Recognition of a DUF4279 protein by a helical minibinder

The target is a DUF4279 domain-containing protein from Paenibacillus: MSITGNCSLNISSTNLDFDLLGKLNLTPTSVVGKGDFLTSKRKALYDVWIFEIQITNTFPLNNALESIAGHLSNVRHELSSLKSRYDVSLNCYLRSDYAQMGIDIAPEILKSIAELELGLQIHILSFGGVDS

The starting binder has 66 residues: MPRYTKVFIEELEKYLGRKLSEEQKEEVAKFFEEYLAGPKSAAVGKELPSDLEEQMKIVKKDILGE

Here is the predicted structure of the unmutated complex.
Amino acid sequence: MSITGNCSLNISSTNLDFDLLGKLNLTPTSVVGKGDFLTSKRKALYDVWIFEIQITNTFPLNNALESIAGHLSNVRHELSSLKSRYDVSLNCYLRSDYAQMGIDIAPEILKSIAELELGLQIHILSFGGVDS
Amino acid sequence: MPRYTKVFIEELEKYLGRKLSEEQKEEVAKFFEEYLAGPKSAAVGKELPSDLEEQMKIVKKDILGE
């Protein structure tokens, strides 16, 4: 039984300054510009900067969170400045083909996230599997 | 296509009261996986939650043109 998905640092605003985001020393995995077409009929409402780490059977949630939190601890001042200007959050997008999932987040990881003063959002997508 | 995406499409078809064409299913799956089920959802809306009904309303309006 495995949980997949990703953990990501998400930074959004109607007007992101990408030069400031570069001070985190992270190469974003994706960027969406306000006004970009998401579909033929929907434009992006916000600039969005995303750095994500995939969760796999061999790289679980705790490893992904530890990696992101560890890096951010090295750029706390830059992160703090961005938090005062933009929406900054740590997000877990958890996916399972089973109806039920359980997660475990180690105490030291919870402590690190709290010290960074980041909100942790958990987004769960877990459908079916009990009927498999 | 992942099972959770197939389930979303099935729920969407129930919500709409009709079947989607294969082309529509592909478009819906791509949008769902890229923008509703992941971190780019912030670009779609400030609080685009895992709320299935809200996701289906967005897809109905913006992808299907209804």
């Amino acid at each position: 039984m495995s949980i997949t998905g990703n953990c990501s640092l998400n930074i959004s605003s109607t007007n992101l300054d990408f030069d400031l985001l570069g001070k985190l020393n992270l190469t974003p995995t994706s960027v969406v510009g306000k006004g970009d077409f998401l579909t033929s009929k929907r434009k992006a409402l916000y600039d969005v900067w995303i750095f994500e780490i995939q969760i796999t059977n061999t790289f679980p949630l705790n490893n992904a969170l530890e990696s992101i939190a560890g890096h951010l601890s090295n750029v706390r001042h830059e992160l703090s400045s961005l938090k005062s200007r933009y929406d900054v959050s740590l997000n877990c997008y958890l996916r399972s083909d089973y109806a039920q999932m359980g997660i475990d987040i180690a105490p030291e990881i919870l402590k690190s996230i709290a010290e960074l003063e980041l909100g942790l959002q958990i987004h769960i997508l877990s459908f079916g599997g009990v009927d498999s | 296509m992942p099972r959770y995406t197939k389930v979303f499409i099935e729920e969407l078809e129930k919500y709409l009261g009709r079947k989607l064409s294969e082309e529509q299913k592909e478009e819906v799956a791509k949008f769902f996986e890229e923008y509703l089920a992941g971190p780019k959802s912030a670009a779609v809306g400030k609080e685009l939650p895992s709320d299935l009904e809200e996701q289906m309303k967005i897809v109905k309006k913006d992808i299907l043109g209804e």

The site on the target spans several strands and their adjoining loops. The strands present nonpolar and aromatic side chains, including Val32, Ile50, Tyr93, Leu125 and Phe127, along with polar Asn6, Asn10, Glu52 and Arg95. One loop supplies Leu38, Thr39, Arg42 and Tyr46. The binder meets this surface with three helices and the loop between its second and third helices. All structures and binding outcomes here are predictions drawn from modeled interfaces, not measurements. Each variant is made from, and compared with, the current lead, initially the starting binder.

The first variant changes phenylalanine 32 to leucine and glutamate 33 to lysine in the second helix, and proline 39 to threonine in the loop. Phe32 rests on target Leu125, Glu33 grazes target Arg95, and Pro39 lies against target Ile50 and Tyr93. Introducing these edits is predicted to lower binding. No reliable bound arrangement emerges, so the cause stays open.

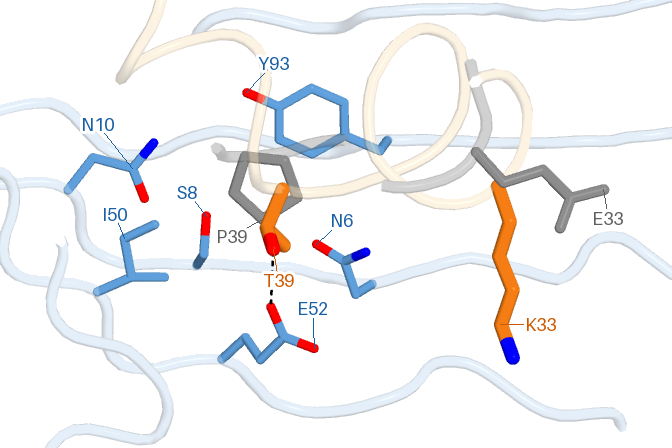
Proline 39 to threonine and glutamate 33 to lysine with target Ile50 and Tyr93, showing old side chains in gray, new ones in orange and target residues in blue. Throughout, dashed lines are the polar contacts of just the one model drawn; the text goes by what most predictions agree on, which may be fewer bonds.

The next variant changes arginine 3 to glutamine and tyrosine 4 to phenylalanine in the first helix, along with proline 39 to asparagine. Arg3 contacts target Asp97, while Tyr4 nestles against target Arg95, Leu125 and Phe127. This binder is expected to hold the target more loosely. Its placement is too uncertain to single out any edit.

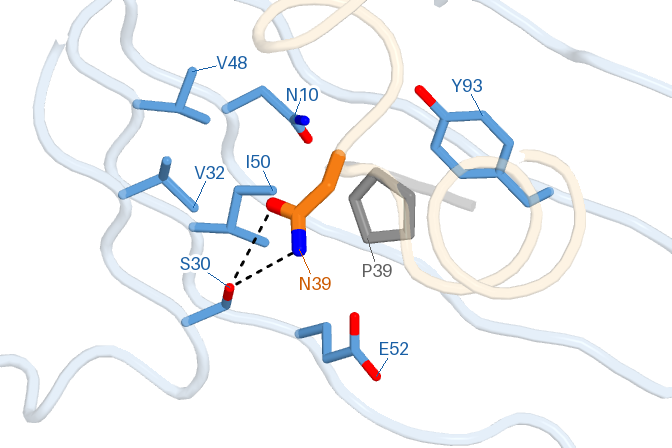
Proline 39 to asparagine, with target Asn10, Ile50, Glu52 and Tyr93.

Proline 39 to asparagine is then made alone, replacing the ring that meets target Ile50 and Tyr93. The predicted change in binding is a decrease. There is no dependable model of the complex, but proline restricts backbone motion, so its loss may loosen the binder's loop.

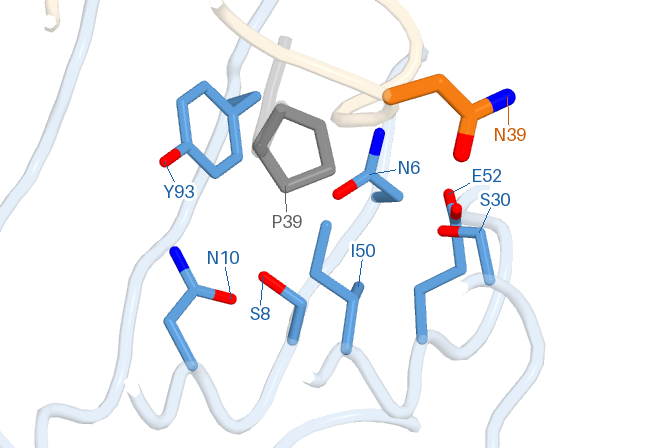
Proline 39 to asparagine, laid onto the earlier design's pose, with target Asn6, Ile50, Glu52 and Tyr93.

Another variant combines arginine 3 to threonine with two loop edits, glycine 38 to leucine and valine 44 to isoleucine. Gly38 skims target Tyr93 and Arg95. Val44 contacts target Leu38 and Arg42, and its backbone hydrogen-bonds to that arginine. The edits are predicted to weaken binding, and they leave no trustworthy contacts to interpret.

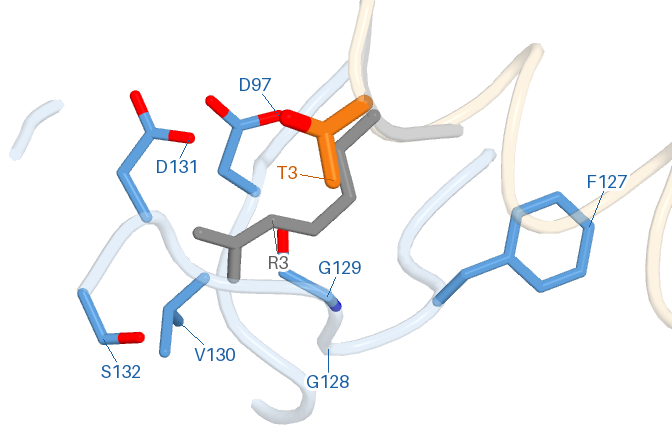
Arginine 3 to threonine, with target Asp97 and Phe127 through Ser132.

Proline 39 to asparagine returns alongside two edits in the third helix, methionine 56 to lysine and isoleucine 63 to valine. Met56 has no lasting contact with the target, and Ile63 leans on target Thr39. This variant is predicted to bind far more tightly and becomes the current lead, carrying all three edits forward.

Binder Asn39 now hydrogen-bonds to target Asn6 and Glu52, bonds through its backbone to target Asn10, and rests on target Tyr93. An amide can both donate and accept hydrogen bonds, which plausibly suits this polar patch. In the third helix, Lys56 finds no steady partner, Val63 only brushes the target, and the Asp62 backbone gains a hydrogen bond to target Thr39. Since asparagine alone is unfavorable, its fit apparently depends on one or both helix edits, although the contacts do not show how.

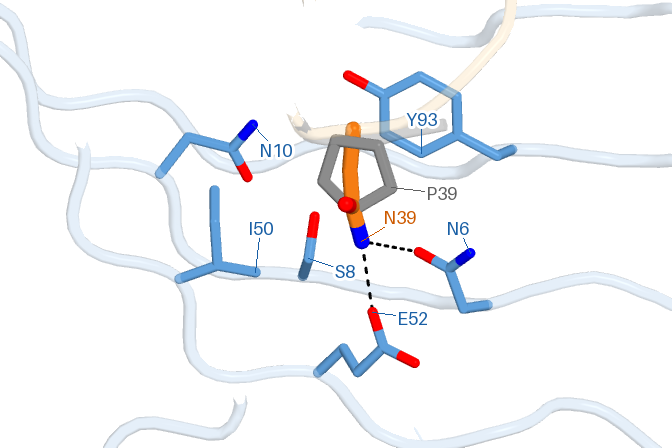
Proline 39 to asparagine, with target Asn6, Asn10, Glu52 and Tyr93.

The next edits are arginine 3 to asparagine, glycine 38 to isoleucine and, near the chain's end, glycine 65 to serine. All three old residues make only glancing contacts: Arg3 around target Asp97 and Phe127, Gly38 with target Tyr93 and Arg95, and Gly65 with target Lys41. The computed effect on binding is a large decrease. The binder cannot be placed reliably. Both variants that enlarge Gly38 share this result, hinting at a need for space or flexibility there, though neither isolates that edit.

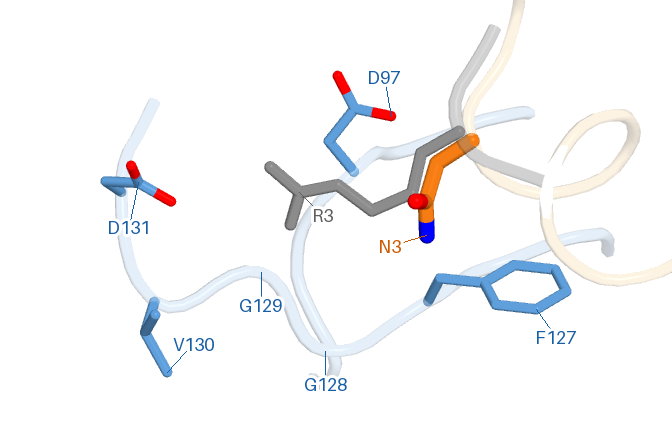
Arginine 3 to asparagine, laid onto the earlier design's pose, with target Asp97 and Phe127 through Asp131.

Arginine 3 to lysine and phenylalanine 32 to methionine accompany asparagine 39 to glycine, which replaces the amide facing target Asn6 and Glu52. Introducing them is predicted to lower binding sharply. Lys3 contacts target Asp97 and Met32 still meets target Leu125, but Gly39 keeps only the backbone bond to target Asn10. The missing amide is a likely contributor.

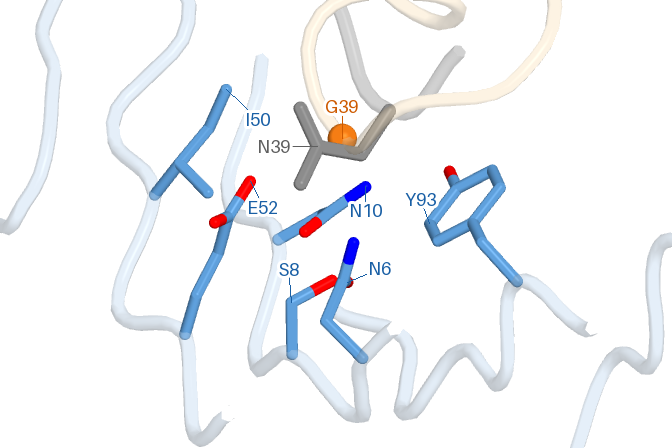
Asparagine 39 to glycine, with target Asn6, Asn10 and Glu52.

Alanine 37 to valine alters a second-helix residue whose backbone hydrogen-bonds to target Arg95. The variant is predicted to bind more tightly and becomes the current lead. Val37 keeps that bond and also reaches target Leu125. Its two added methyl groups probably bury more nonpolar surface without displacing the backbone.

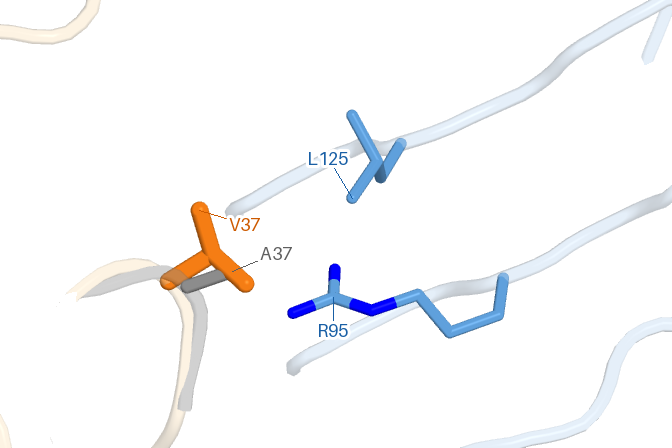
Alanine 37 to valine, with target Arg95 and Leu125.

Asparagine 39 to tryptophan puts a large aromatic group where the amide bonds to target Asn6 and Glu52, beside target Ile50 and Tyr93. Predicted binding decreases. Trp39 retains the packing and the backbone bond but loses both side-chain hydrogen bonds, and binder Val37 leaves target Leu125. Bulk seems a poor substitute for polar pairing here.

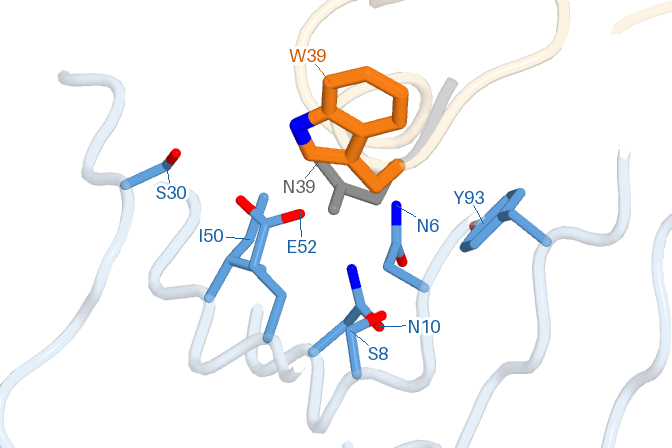
Asparagine 39 to tryptophan, with target Asn6, Ile50, Glu52 and Tyr93.

Valine 7 to methionine in the first helix comes with alanine 43 to methionine and glycine 45 to valine in the loop. Val7 sits on target Phe127, and Gly45 grazes target Tyr46. Ala43 fits against target Val32 and Leu38 and shares a backbone hydrogen bond with target Leu45. These edits are expected to reduce binding greatly. Both methionines keep the earlier packing and Met43 adds target Val48, but the bond to target Leu45 disappears, as does that between binder Asn39 and target Asn6. The larger side chains may shift the loop out of register.

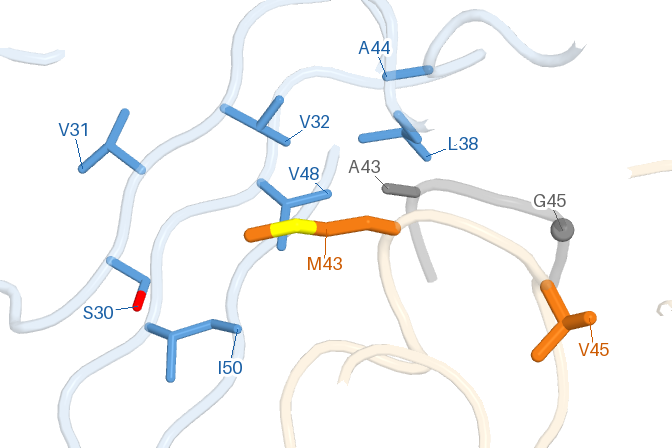
Alanine 43 to methionine and glycine 45 to valine, with target Val32, Leu38 and Val48.

Valine 7 to arginine places a long, charged side chain at the contact with target Phe127. The variant is predicted to bind about as well as the current lead, and the edit is not kept. Arg7 still lies against that residue and adds a hydrogen bond to its backbone. The cost of ordering and desolvating arginine may cancel the gain.

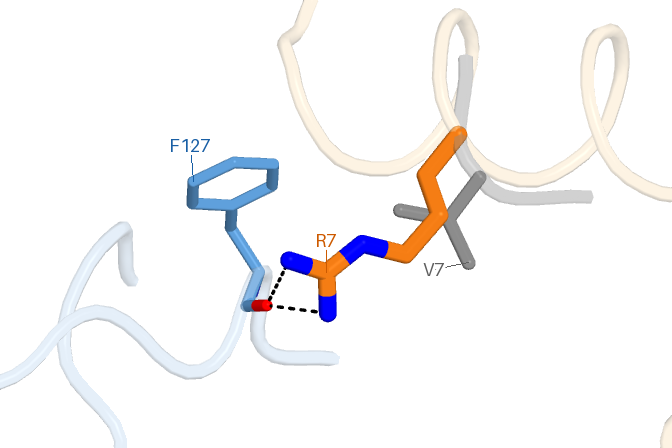
Valine 7 to arginine, with target Phe127.

Lysine 61 to phenylalanine changes a third-helix residue that only brushes target Lys41. The modeled change in binding is a decrease. Phe61 makes the same marginal contact, so the interface offers no clear explanation.

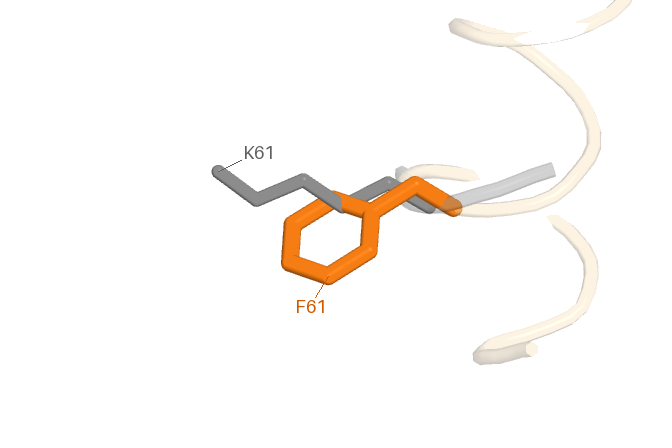
Lysine 61 to phenylalanine, with no target residue near enough to draw.

Tyrosine 35 to glycine in the second helix is combined with asparagine 39 to leucine and lysine 46 to histidine in the loop. Tyr35 covers target Leu38, Asn39 engages the polar patch, and Lys46 lies along target Tyr46. Introducing the three is predicted to lower binding steeply. No credible complex results, though lost aromatic packing, a less stable helix and the absent amide could each contribute.

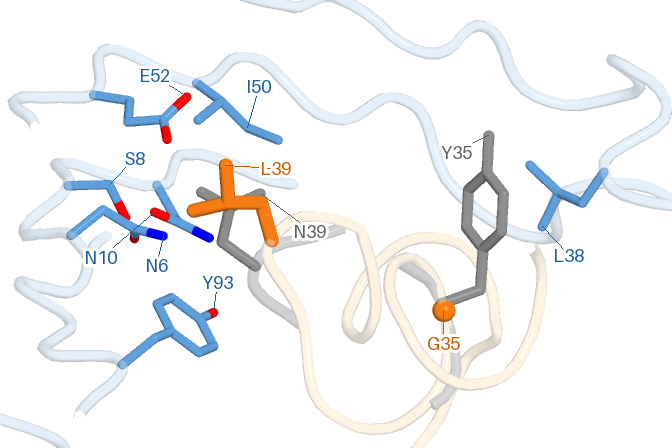
Asparagine 39 to leucine and tyrosine 35 to glycine, with target Asn6, Leu38 and Glu52.

Aspartate 62 to glutamate lengthens the third-helix side chain that forms a salt bridge with target Arg42. This binder is predicted to hold the target much more loosely. Glu62 nevertheless keeps the bridge and the backbone bond to target Thr39. Elsewhere, binder Glu27 gains contacts with target Thr39 and Ser40, while binder Lys46 leaves target Tyr46. The extra methylene may reposition the binder, but the contacts do not account for so large a loss.

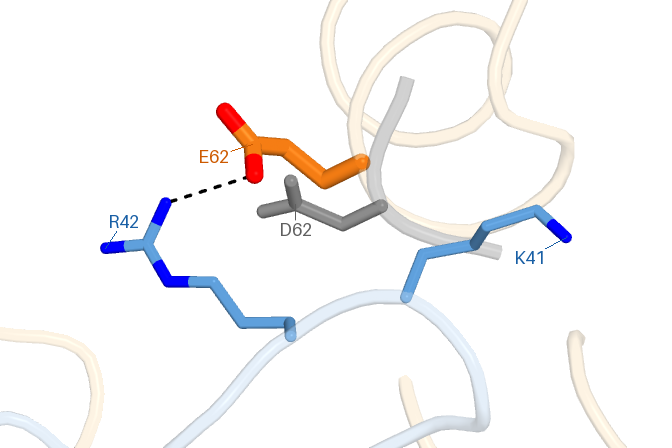
Aspartate 62 to glutamate, with target Lys41 and Arg42.

A further variant changes arginine 3 to tyrosine, phenylalanine 32 to tryptophan and alanine 43 to methionine. In the current lead, Arg3 contacts target Phe127 and Val130 and hydrogen-bonds to the backbone of target Gly129, while Phe32 and Ala43 meet target Leu125 and Val32, respectively. Computed binding shows a large decrease. Tyr3 trades the Gly129 bond for a backbone bond to target Asp97, Trp32 and Met43 preserve the old contacts, and binder Lys40 leaves target Val32. Crowding is possible, but no single edit can be blamed.

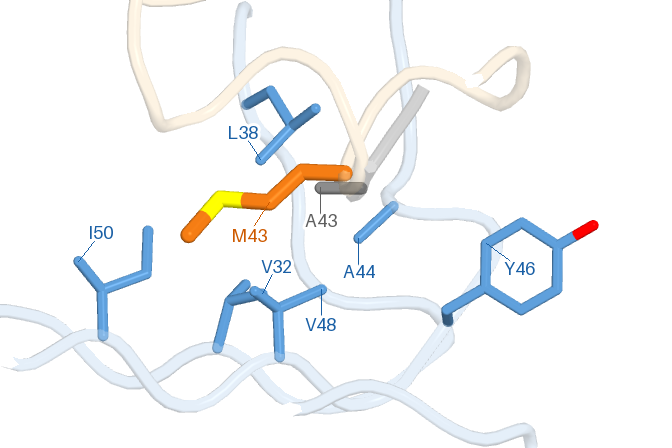
Alanine 43 to methionine, with target Val32, Leu38 and Val48.

Lysine 46 to phenylalanine replaces the loop side chain lying on target Tyr46. The edit is predicted to lower binding. Phe46 finds no stable contact, which suggests that lysine's flexible chain reaches the tyrosine in a way this rigid ring cannot.

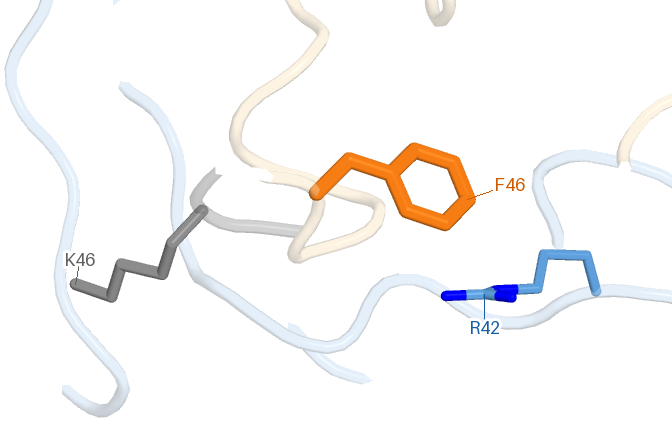
Lysine 46 to phenylalanine, with the old binder laid onto the new pose and target Arg42 drawn.

Arginine 3 to serine is joined by phenylalanine 31 to glutamine and valine 37 to tryptophan. Phe31, in the second helix, rests on target Thr39, and Val37 engages target Arg95 and Leu125. The variant is expected to bind far more loosely. Ser3 retains only target Phe127, and Gln31 adds a hydrogen bond to the backbone of target Leu38. Trp37 still meets target Leu125 but loses the backbone bond to Arg95. Tryptophan may exceed the room that valine fills, although the other edits could matter as much.

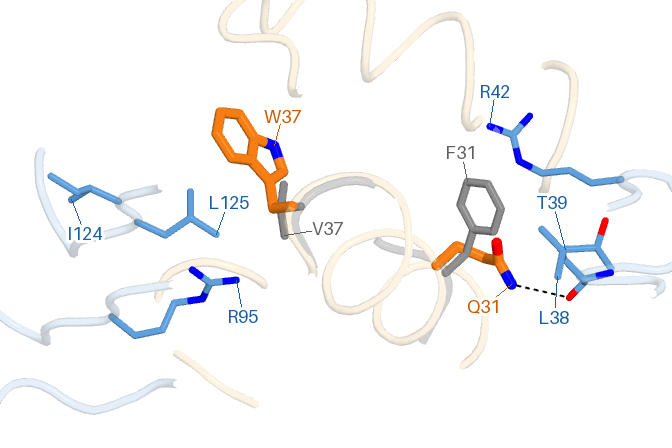
Valine 37 to tryptophan and phenylalanine 31 to glutamine, with target Leu38, Thr39, Arg95 and Leu125.

Aspartate 62 to glutamine puts a longer, neutral side chain opposite target Arg42. The predicted change in binding is a large decrease. Gln62 hydrogen-bonds to the arginine but loses the salt bridge and the backbone bond to target Thr39. Because glutamate also fares badly with its charge intact, aspartate's short reach probably matters, and charge alone is not enough.

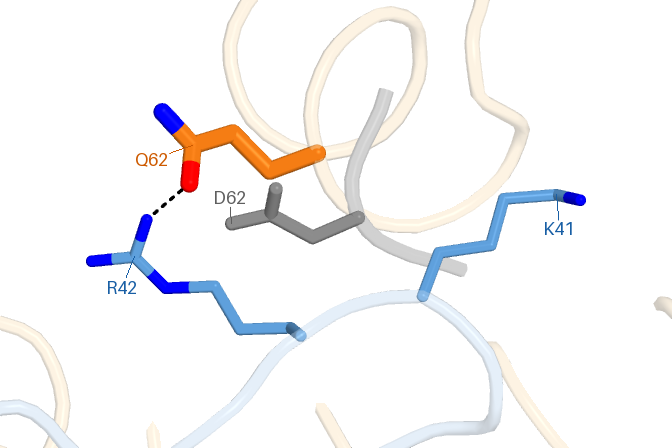
Aspartate 62 to glutamine, with target Lys41 and Arg42.

The best design overall carries alanine 37 to valine, proline 39 to asparagine, methionine 56 to lysine and isoleucine 63 to valine. Its interface is modeled with confidence, and its predicted binding is far stronger than that of the starting binder. Its sequence is: MPRYTKVFIEELEKYLGRKLSEEQKEEVAKFFEEYLVGNKSAAVGKELPSDLEEQKKIVKKDVLGE

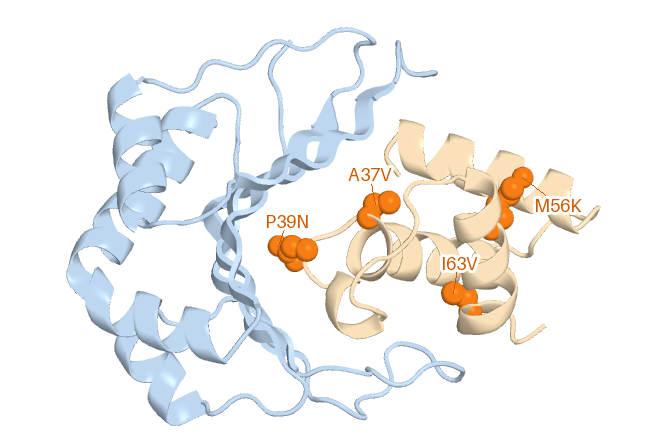
The whole final complex, with the target in pale blue, the binder in pale orange and side chains that differ from the start as orange spheres.

Against this target, the predictions favor nonpolar packing combined with a few closely fitted polar contacts. Binder Tyr4, Val7, Phe32 and Val37 cover the patch around target Leu125 and Phe127, with a modest branched side chain preferred at position 37 and arginine tolerated at position 7. Binder Arg3 reaches the neighboring target loop, while the aromatic rings of binder Phe31 and Tyr35 meet target Thr39 and Leu38. The favored polar anchors are a short acid at binder position 62, facing target Arg42, and asparagine at binder position 39, facing target Asn6 and Glu52. That asparagine is favored only in designs that also carry Lys56 and Val63.

In the binder's loop, the predictions support keeping lysine at position 46 and, less certainly, small residues at 38, 43 and 45. They argue against lengthening Asp62, against large aromatic side chains at binder positions 39, 46 and 61, and against adding bulk at the expense of existing hydrogen bonds.